The target is a bacterial ASCH domain-containing protein. The site of interest combines helical residues, including Trp10, Asp12, His16 and Asp51, with loops bearing Pro9, Trp47, Pro53, Asp76, Pro77, Trp78 and Glu80. It therefore offers a binder both nonpolar rings to lie against and acidic groups to pair with.

Target sequence: MRALTIRQPWADAIAHGAKRVENRTWTTDYRGPLLIHAGAQWAEHVWGPSDGPDVRSAVLAVATLTDIHPSRRCCDPWGEWQPNVHHWVLTDVRTLARPVPATGRLSLWTPSDDLTEHINTILEDTP

The binder is a helical minibinder of 65 residues, with this starting sequence: MSAAAFAARLIKRYPDNKRVTRRATIIGLRLDRIKDPEDRRRFVKAARKVLKEQGVEVSDSDFDQ

Modelled complex:
Amino acid sequence: MRALTIRQPWADAIAHGAKRVENRTWTTDYRGPLLIHAGAQWAEHVWGPSDGPDVRSAVLAVATLTDIHPSRRCCDPWGEWQPNVHHWVLTDVRTLARPVPATGRLSLWTPSDDLTEHINTILEDTP
Amino acid sequence: MSAAAFAARLIKRYPDNKRVTRRATIIGLRLDRIKDPEDRRRFVKAARKVLKEQGVEVSDSDFDQ
Repeated sequence: MRALTIRQPWADAIAHGAKRVENRTWTTDYRGPLLIHAGAQWAEHVWGPSDGPDVRSAVLAVATLTDIHPSRRCCDPWGEWQPNVHHWVLTDVRTLARPVPATGRLSLWTPSDDLTEHINTILEDTP
Repeated sequence: MSAAAFAARLIKRYPDNKRVTRRATIIGLRLDRIKDPEDRRRFVKAARKVLKEQGVEVSDSDFDQ
């Protein structure tokens, strides 16, 4: 199990919306369960943290990372097509019944045993 | 109203504009989460301004469910 920190509001777009492609300039060989972690920072300056009820610094959902491929004018509307971007394809998004507070880290990171156990407990409560 | 309904309305009006699609998705999600009527009204005002700056016209009924 790994985790990816995503700036709001894009973490909400995955957890509660239809966003299933994340854009990164780096890749990994990892495939499998991926924690969707809402970072502390906000990506959209006009509607920052003070403008709405967005959760930050917490795990919002668990997804499956199934594919990473280079951007090629594909995966609209969420896939960007800049030449140095890779599309991270997410499936089976399971939104947690309650967000789980956690500090994010750069890149693809491994959740602590405590965080992993907390997530697994919440998933057992999630319908 | 669901986030999908708001986004679908704007996407149909401005097809092939992924900036509108992304913005409308976020606006819809935020509308679904705001419970206080005063906060909702303030958010709607801000959303209209941001959309207008991008050449997007919206009516009050676009924000209604």

All structures and binding changes here come from computational modelling, not from measurement. Each variant is built on the baseline, the best design so far, and compared with it. The first baseline is the starting design, which the model cannot place reliably on the target.

## Variant 1: R23Y, L29Y, A46I

With R23Y, L29Y and A46I, engagement with the target likely fades. The binder gains two aromatic rings on helix 2 and a branched side chain on helix 3, but this extra nonpolar surface gives it no dependable placement. The swaps are dropped.

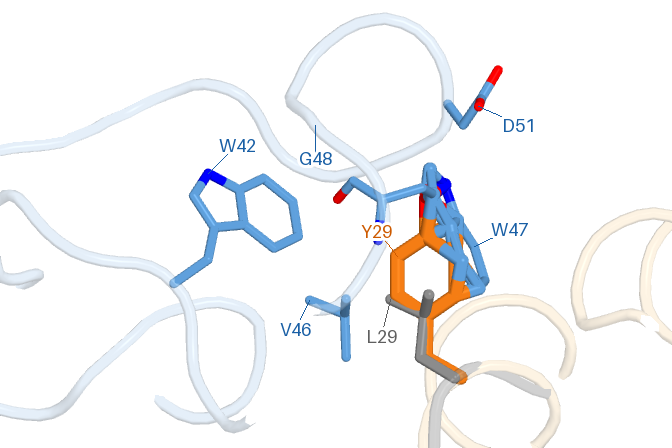
L29Y near target Trp42, Val46 and Trp47, with the old binder laid onto the new pose, the old side chain gray, the new one orange and target residues blue. These views use one predicted model apiece and draw its polar contacts as dashes; the text goes by what most predictions agree on, which may be fewer bonds.

## Variant 2: R23L

R23L alone is predicted to lower affinity. It replaces a long, positive side chain on helix 2 with a compact, nonpolar one. The binder's position is uncertain both before and after, so contacts cannot explain the drop, and the baseline keeps Arg23.

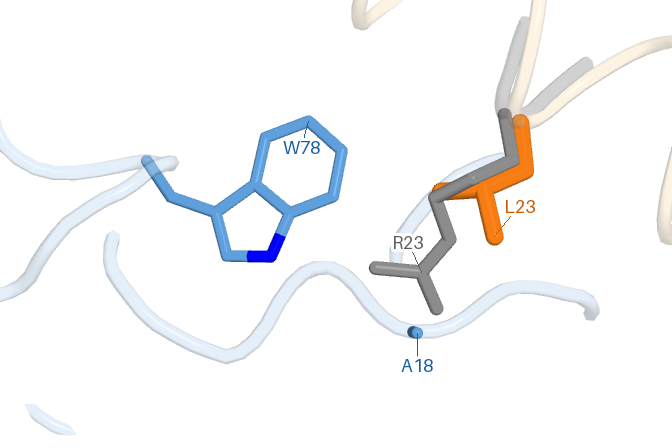
R23L near target Ala18 and Trp78, with the old binder laid onto the new pose.

## Variant 3: T21F, R23M, R33E

Against the baseline, T21F, R23M and R33E are predicted to leave binding about the same. The model does now place the binder: its Phe21 rests against target Gly48 and its Met23 against target Trp78, while its Glu33 has no lasting partner. Methionine's flexible, nonpolar chain suits a tryptophan face, but plausible contacts need not add up to a gain. The baseline stands.

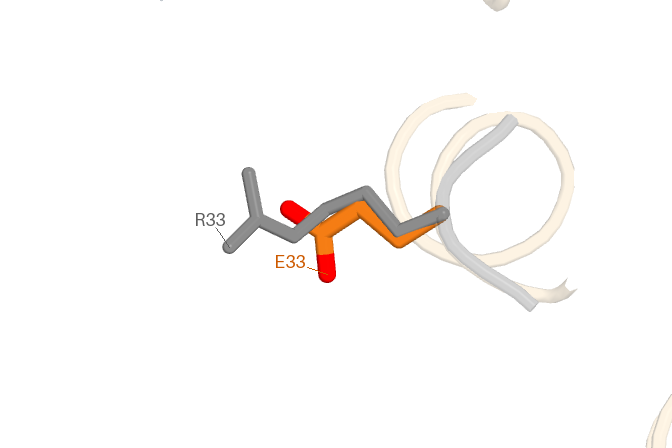
R33E, with the old binder laid onto the new pose and no target residue close enough to draw.

## Variant 4: R22E, R23A, F43Q

The variant carrying R22E, R23A and F43Q likely engages the target more weakly, and its placement is unresolved. Removing two binder arginines and adding a glutamate may be unhelpful near an acidic site, while helix 3 also loses an aromatic ring. These effects cannot be separated, and none of the swaps is kept.

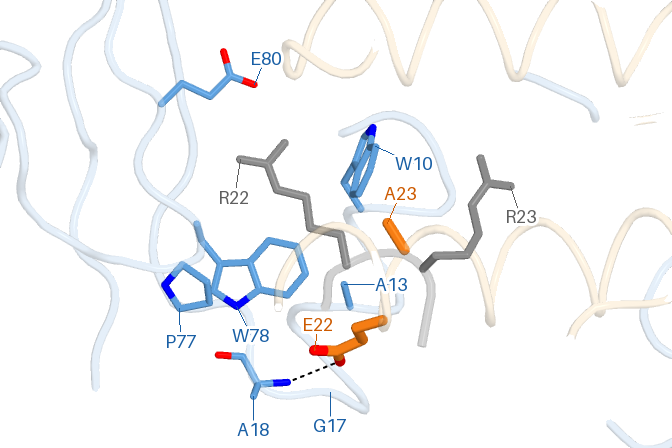
R22E and R23A near target Trp10, Pro77, Trp78 and Glu80.

## Variant 5: K18W, L29T, A46Y

For K18W, L29T and A46Y, predicted affinity goes down. The binder trades a positive charge on helix 2 for a bulky ring, takes a small polar residue at 29 and gains a tyrosine on helix 3. No trustworthy arrangement emerges to show which change matters, and the baseline is unchanged.

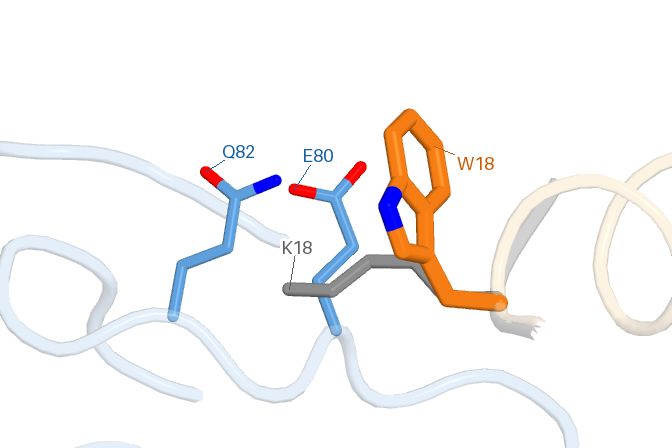
K18W near target Glu80 and Gln82, with the old binder laid onto the new pose.

## Variant 6: K18T, R23W, I34Y

K18T, R23W and I34Y are predicted to make a poorer binder. Helix 2 loses two positive charges, and rings appear at binder position 23 and in the loop after that helix. The binder still finds no settled position, so the set is discarded.

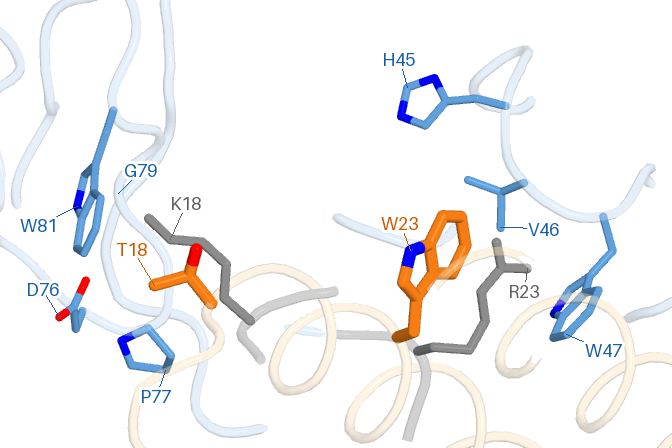
K18T and R23W near target Val46, Trp47, Asp76 and Pro77.

## Variant 7: R23L, L29P, R33K

With R23L, L29P and R33K, the binder's hold on the target likely loosens. Lysine preserves the charge at binder position 33, but proline lacks the backbone hydrogen a helix needs and may distort helix 2. That is only an inference, since the pose is uncertain and R23L is unfavorable alone on this baseline. All three are dropped.

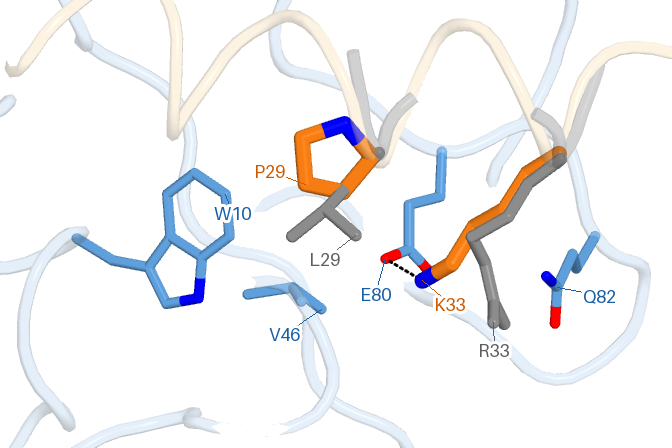
R33K and L29P near target Trp10, Val46, Glu80 and Gln82, with the old binder laid onto the new pose.

## Variant 8: A46E

A46E leaves predicted affinity roughly flat. A methyl group on the binder's helix 3 becomes a longer, acidic side chain. With neither version firmly placed, this says little about what the position prefers, and Ala46 stays.

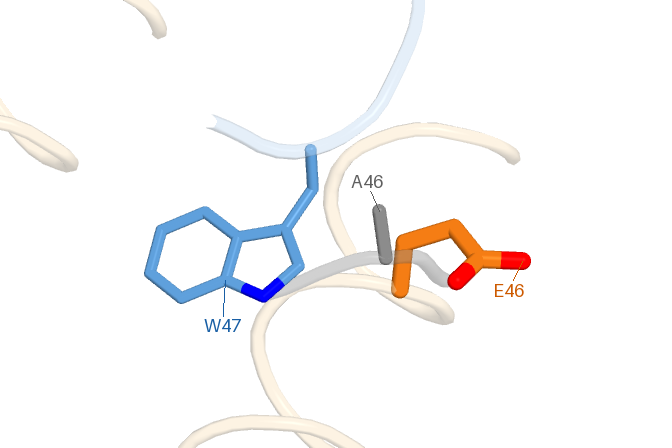
A46E near target Trp47.

## Variant 9: R30Q

Compared with the baseline, R30Q is expected to weaken binding. Glutamine can still form hydrogen bonds from the binder's helix 2, but it lacks arginine's charge and some of its reach. There are no reliable contacts to account for the result, and Arg30 is retained.

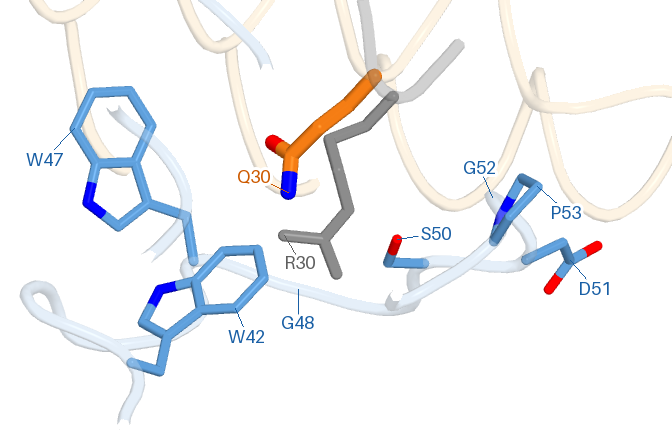
R30Q near target Trp42, Trp47, Asp51 and Pro53.

## Variant 10: I34V

The I34V variant's engagement likely remains steady. The swap trims one carbon from a residue in the binder's loop after helix 2, and Val34 makes no persistent contact with the target. Little change is reasonable for so conservative a swap, and the baseline keeps Ile34.

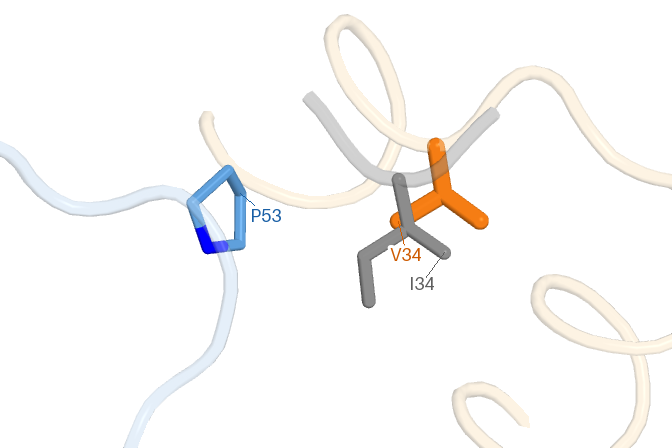
I34V near target Pro53.

## Variant 11: K18Y, R22Y, R23N

For K18Y, R22Y and R23N, predicted affinity is about level. Unlike the baseline, this variant has a defined pose. Binder Tyr18 lies against target Gly52 and Pro53, and binder Tyr22 against target Pro9, Asp12, Ala13, Trp42 and Pro53. Binder Asn23 hydrogen-bonds to the backbone of target Ala18.

Aromatic rings fit well against prolines, but the loss of three positive charges may offset that benefit. The swaps are not carried forward.

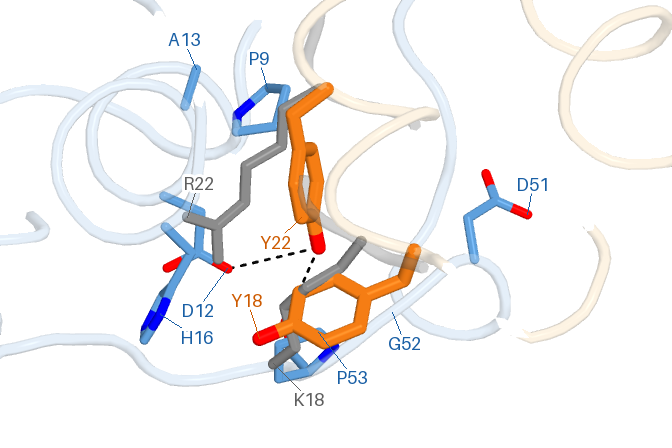
R22Y and K18Y near target Pro9, Asp12, Ala13 and Pro53, with the old binder laid onto the new pose.

## Variant 12: R23E, R30T, F43Y

R23E, R30T and F43Y are predicted to leave the binder worse than the baseline. Helix 2 becomes less positive, and the ring at 43 on helix 3 gains a hydroxyl. The charge shift may suit the acidic site poorly, though no clear pose supports that reading. The baseline stands.

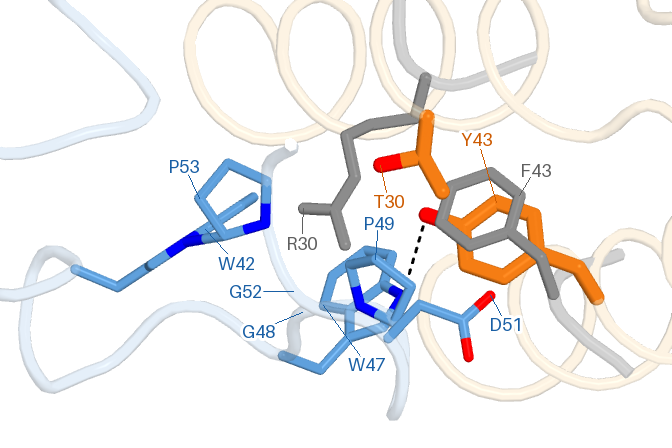
R30T and F43Y near target Trp42, Trp47, Asp51 and Pro53.

## Variant 13: R30D

With R30D, engagement likely weakens. Aspartate reverses the charge at binder position 30, is much shorter than arginine and is a poor helix former. Any of these could matter while the placement remains unknown, and the swap is dropped.

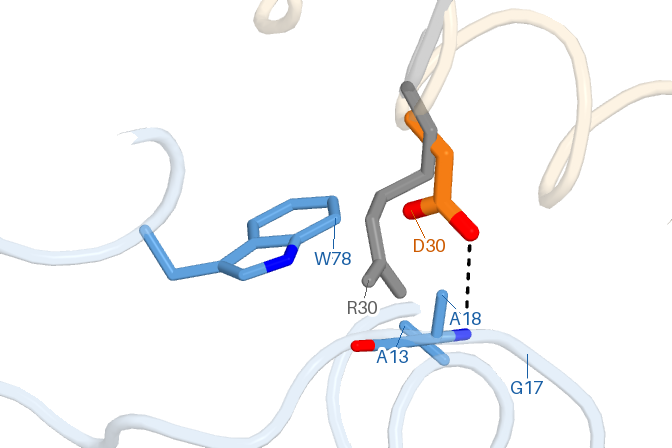
R30D near target Ala13, Gly17, Ala18 and Trp78, with the old binder laid onto the new pose.

## Variant 14: L29I, R33E, V50F

Predicted affinity falls with L29I, R33E and V50F. The swaps reshape one nonpolar side chain and reverse a charge on the binder's helix 2, and enlarge a residue on helix 3. The model cannot settle on an interface, so no single swap can be blamed. None is kept.

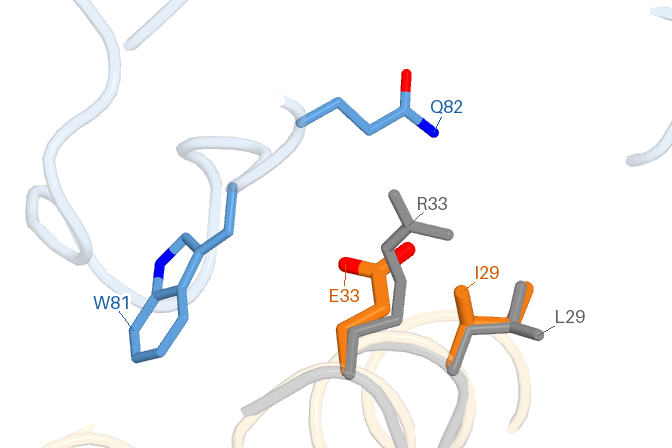
R33E and L29I near target Trp81 and Gln82, with the old binder laid onto the new pose.

## Variant 15: I27L, L29M, R30E

Against the baseline, I27L, L29M and R30E are predicted to bind less well, again without a reliable pose. Two of these helix 2 swaps preserve nonpolar character, while the third makes binder position 30 acidic. The result agrees with R30D, although it does not isolate the glutamate. The set is discarded.

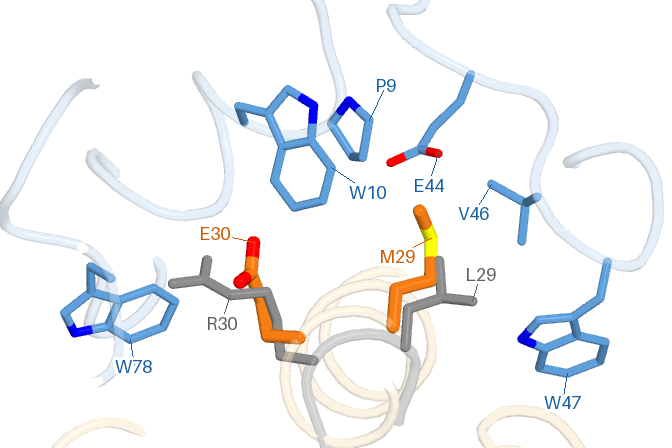
L29M and R30E near target Pro9, Trp10, Trp47 and Trp78.

## Variant 16: K18R, T21I, L29N

The variant with K18R, T21I and L29N likely engages less strongly. On the binder's helix 2, position 18 stays positive, 21 becomes nonpolar and 29 becomes polar. No dependable contacts explain the decline, and the starting design remains the baseline.

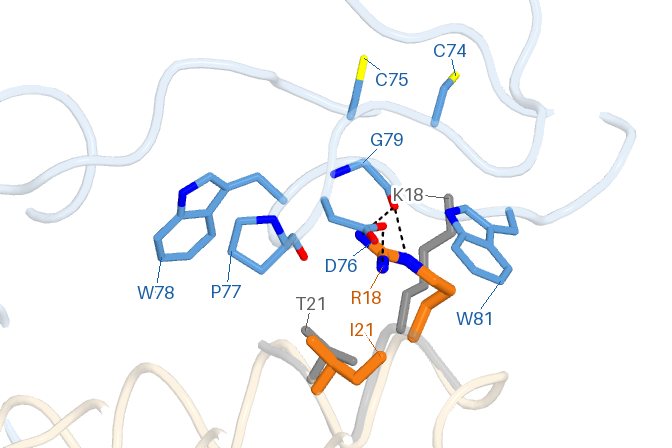
K18R and T21I near target Asp76, Pro77, Trp78 and Trp81, with the old binder laid onto the new pose.

## Variant 17: A3V, L29I, R30Y

With A3V, L29I and R30Y, predicted affinity rises sharply. The previously unplaced binder now has a defined interface. On helix 2, its Tyr30 nestles among target Pro9, Asp12, Trp42, Pro53 and Asp54 and hydrogen-bonds to Asp12. Binder Ile29 leans against target His16, while Val3, in a loop at the binder's start, has no regular contact.

Tyrosine offers a broad ring for the prolines and a hydroxyl that suits an aspartate. Glutamine, threonine, aspartate and glutamate, all tried at position 30, lack that combination. Tyr30 is thus a plausible anchor, but no variant isolates it, so the credit belongs to the set. All three swaps enter the new baseline.

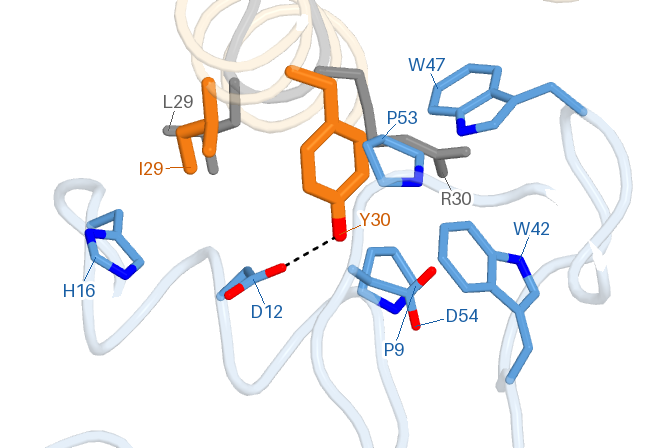
R30Y and L29I near target Pro9, Asp12, His16, Trp42 and Pro53.

## Variant 18: K18W

K18W is predicted to make a far poorer binder than the new baseline. Before the swap, binder Lys18 on helix 2 forms a salt bridge with target Asp76 and lies along target Pro77. With tryptophan there, the whole pose becomes uncertain.

The neutral ring cannot replace the charge pairing and may be too bulky for this target loop, suggesting that the lysine helps secure its end of the helix. Lys18 stays.

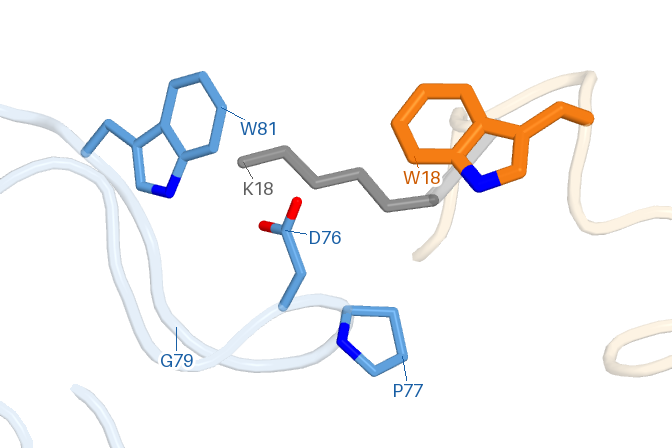
K18W near target Asp76, Pro77, Gly79 and Trp81, with the variant laid onto the earlier design's pose.

## Variant 19: R23L

On this baseline, R23L likely intensifies engagement greatly. Binder Arg23 had no stable target contact, and Leu23 only grazes target Trp10 and Val46, so direct contact hardly explains the size of the gain.

Other contacts shift, however. Binder Lys18 gains a hydrogen bond to the backbone of target Gly79, binder Ile26 reaches target Asp12, and binder Ile29 reaches target Gly17. Binder Tyr30 loses its packing against target Trp42 and Asp54, and binder Arg33 loses a hydrogen bond to the backbone of target Pro53.

Removing an unpaired charge beside nonpolar residues may let helix 2 seat better. The same swap was predicted to weaken the starting design, so its benefit seems to depend on the interface already in place. R23L is kept.

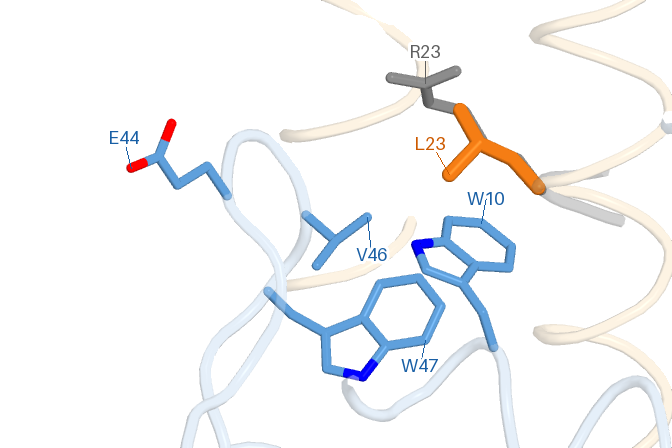
R23L near target Trp10, Glu44, Val46 and Trp47.

## The resulting design

Variant 19 is the best design overall, carrying A3V, R23L, L29I and R30Y. It is predicted to bind far better than the start, and its interface is modelled with confidence.

Final sequence: MSVAAFAARLIKRYPDNKRVTRLATIIGIYLDRIKDPEDRRRFVKAARKVLKEQGVEVSDSDFDQ

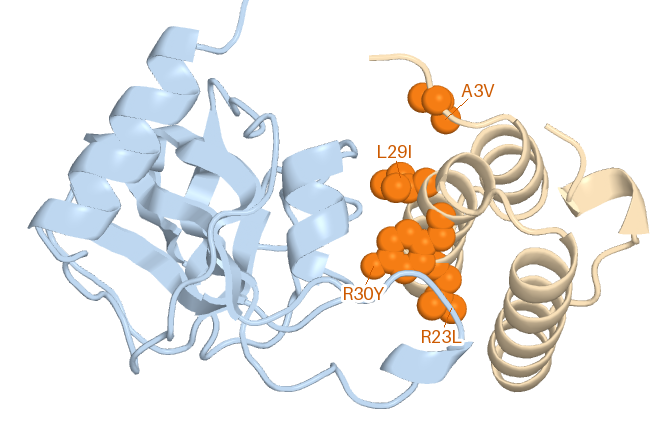
The whole final complex, with the target pale blue, the binder pale orange and the side chains that differ from the start as orange spheres.

The predictions favor an interface carried by the binder's helix 2, with a nonpolar middle and positive charges toward both ends. At one end, binder Lys18 pairs with target Asp76 and binder Arg22 with target Glu80, the arginine also lying against target Trp10 and Trp78. At the other, binder Arg33 pairs with target Asp12. Between them, binder Ile26 fits among target Pro9, Trp10, Asp12, Ala13 and Trp47, and binder Ile29 covers target His16 and Gly17. Binder Tyr30 meets target Pro9, Trp47 and Pro53 while hydrogen-bonding to Asp12.

Binder Ile27, along with Phe43 and Val50 from helix 3, supplies nonpolar surface for target Trp47. Binder Arg19 and Arg42 hydrogen-bond to the backbone of target His45 and Ser50, respectively. Many of these roles are read from the modelled structure and were not tested by single swaps.

For this target, then, the predictions favor positive side chains at binder positions 18, 22 and 33, nonpolar ones at 26, 27, 29, 43 and 50, and tyrosine at 30. Leucine is favored over arginine at 23 once that interface is in place. They argue against tryptophan at 18, against glutamine or an acid at 30 and, more tentatively, against stripping away the positive charges that face the target's acids.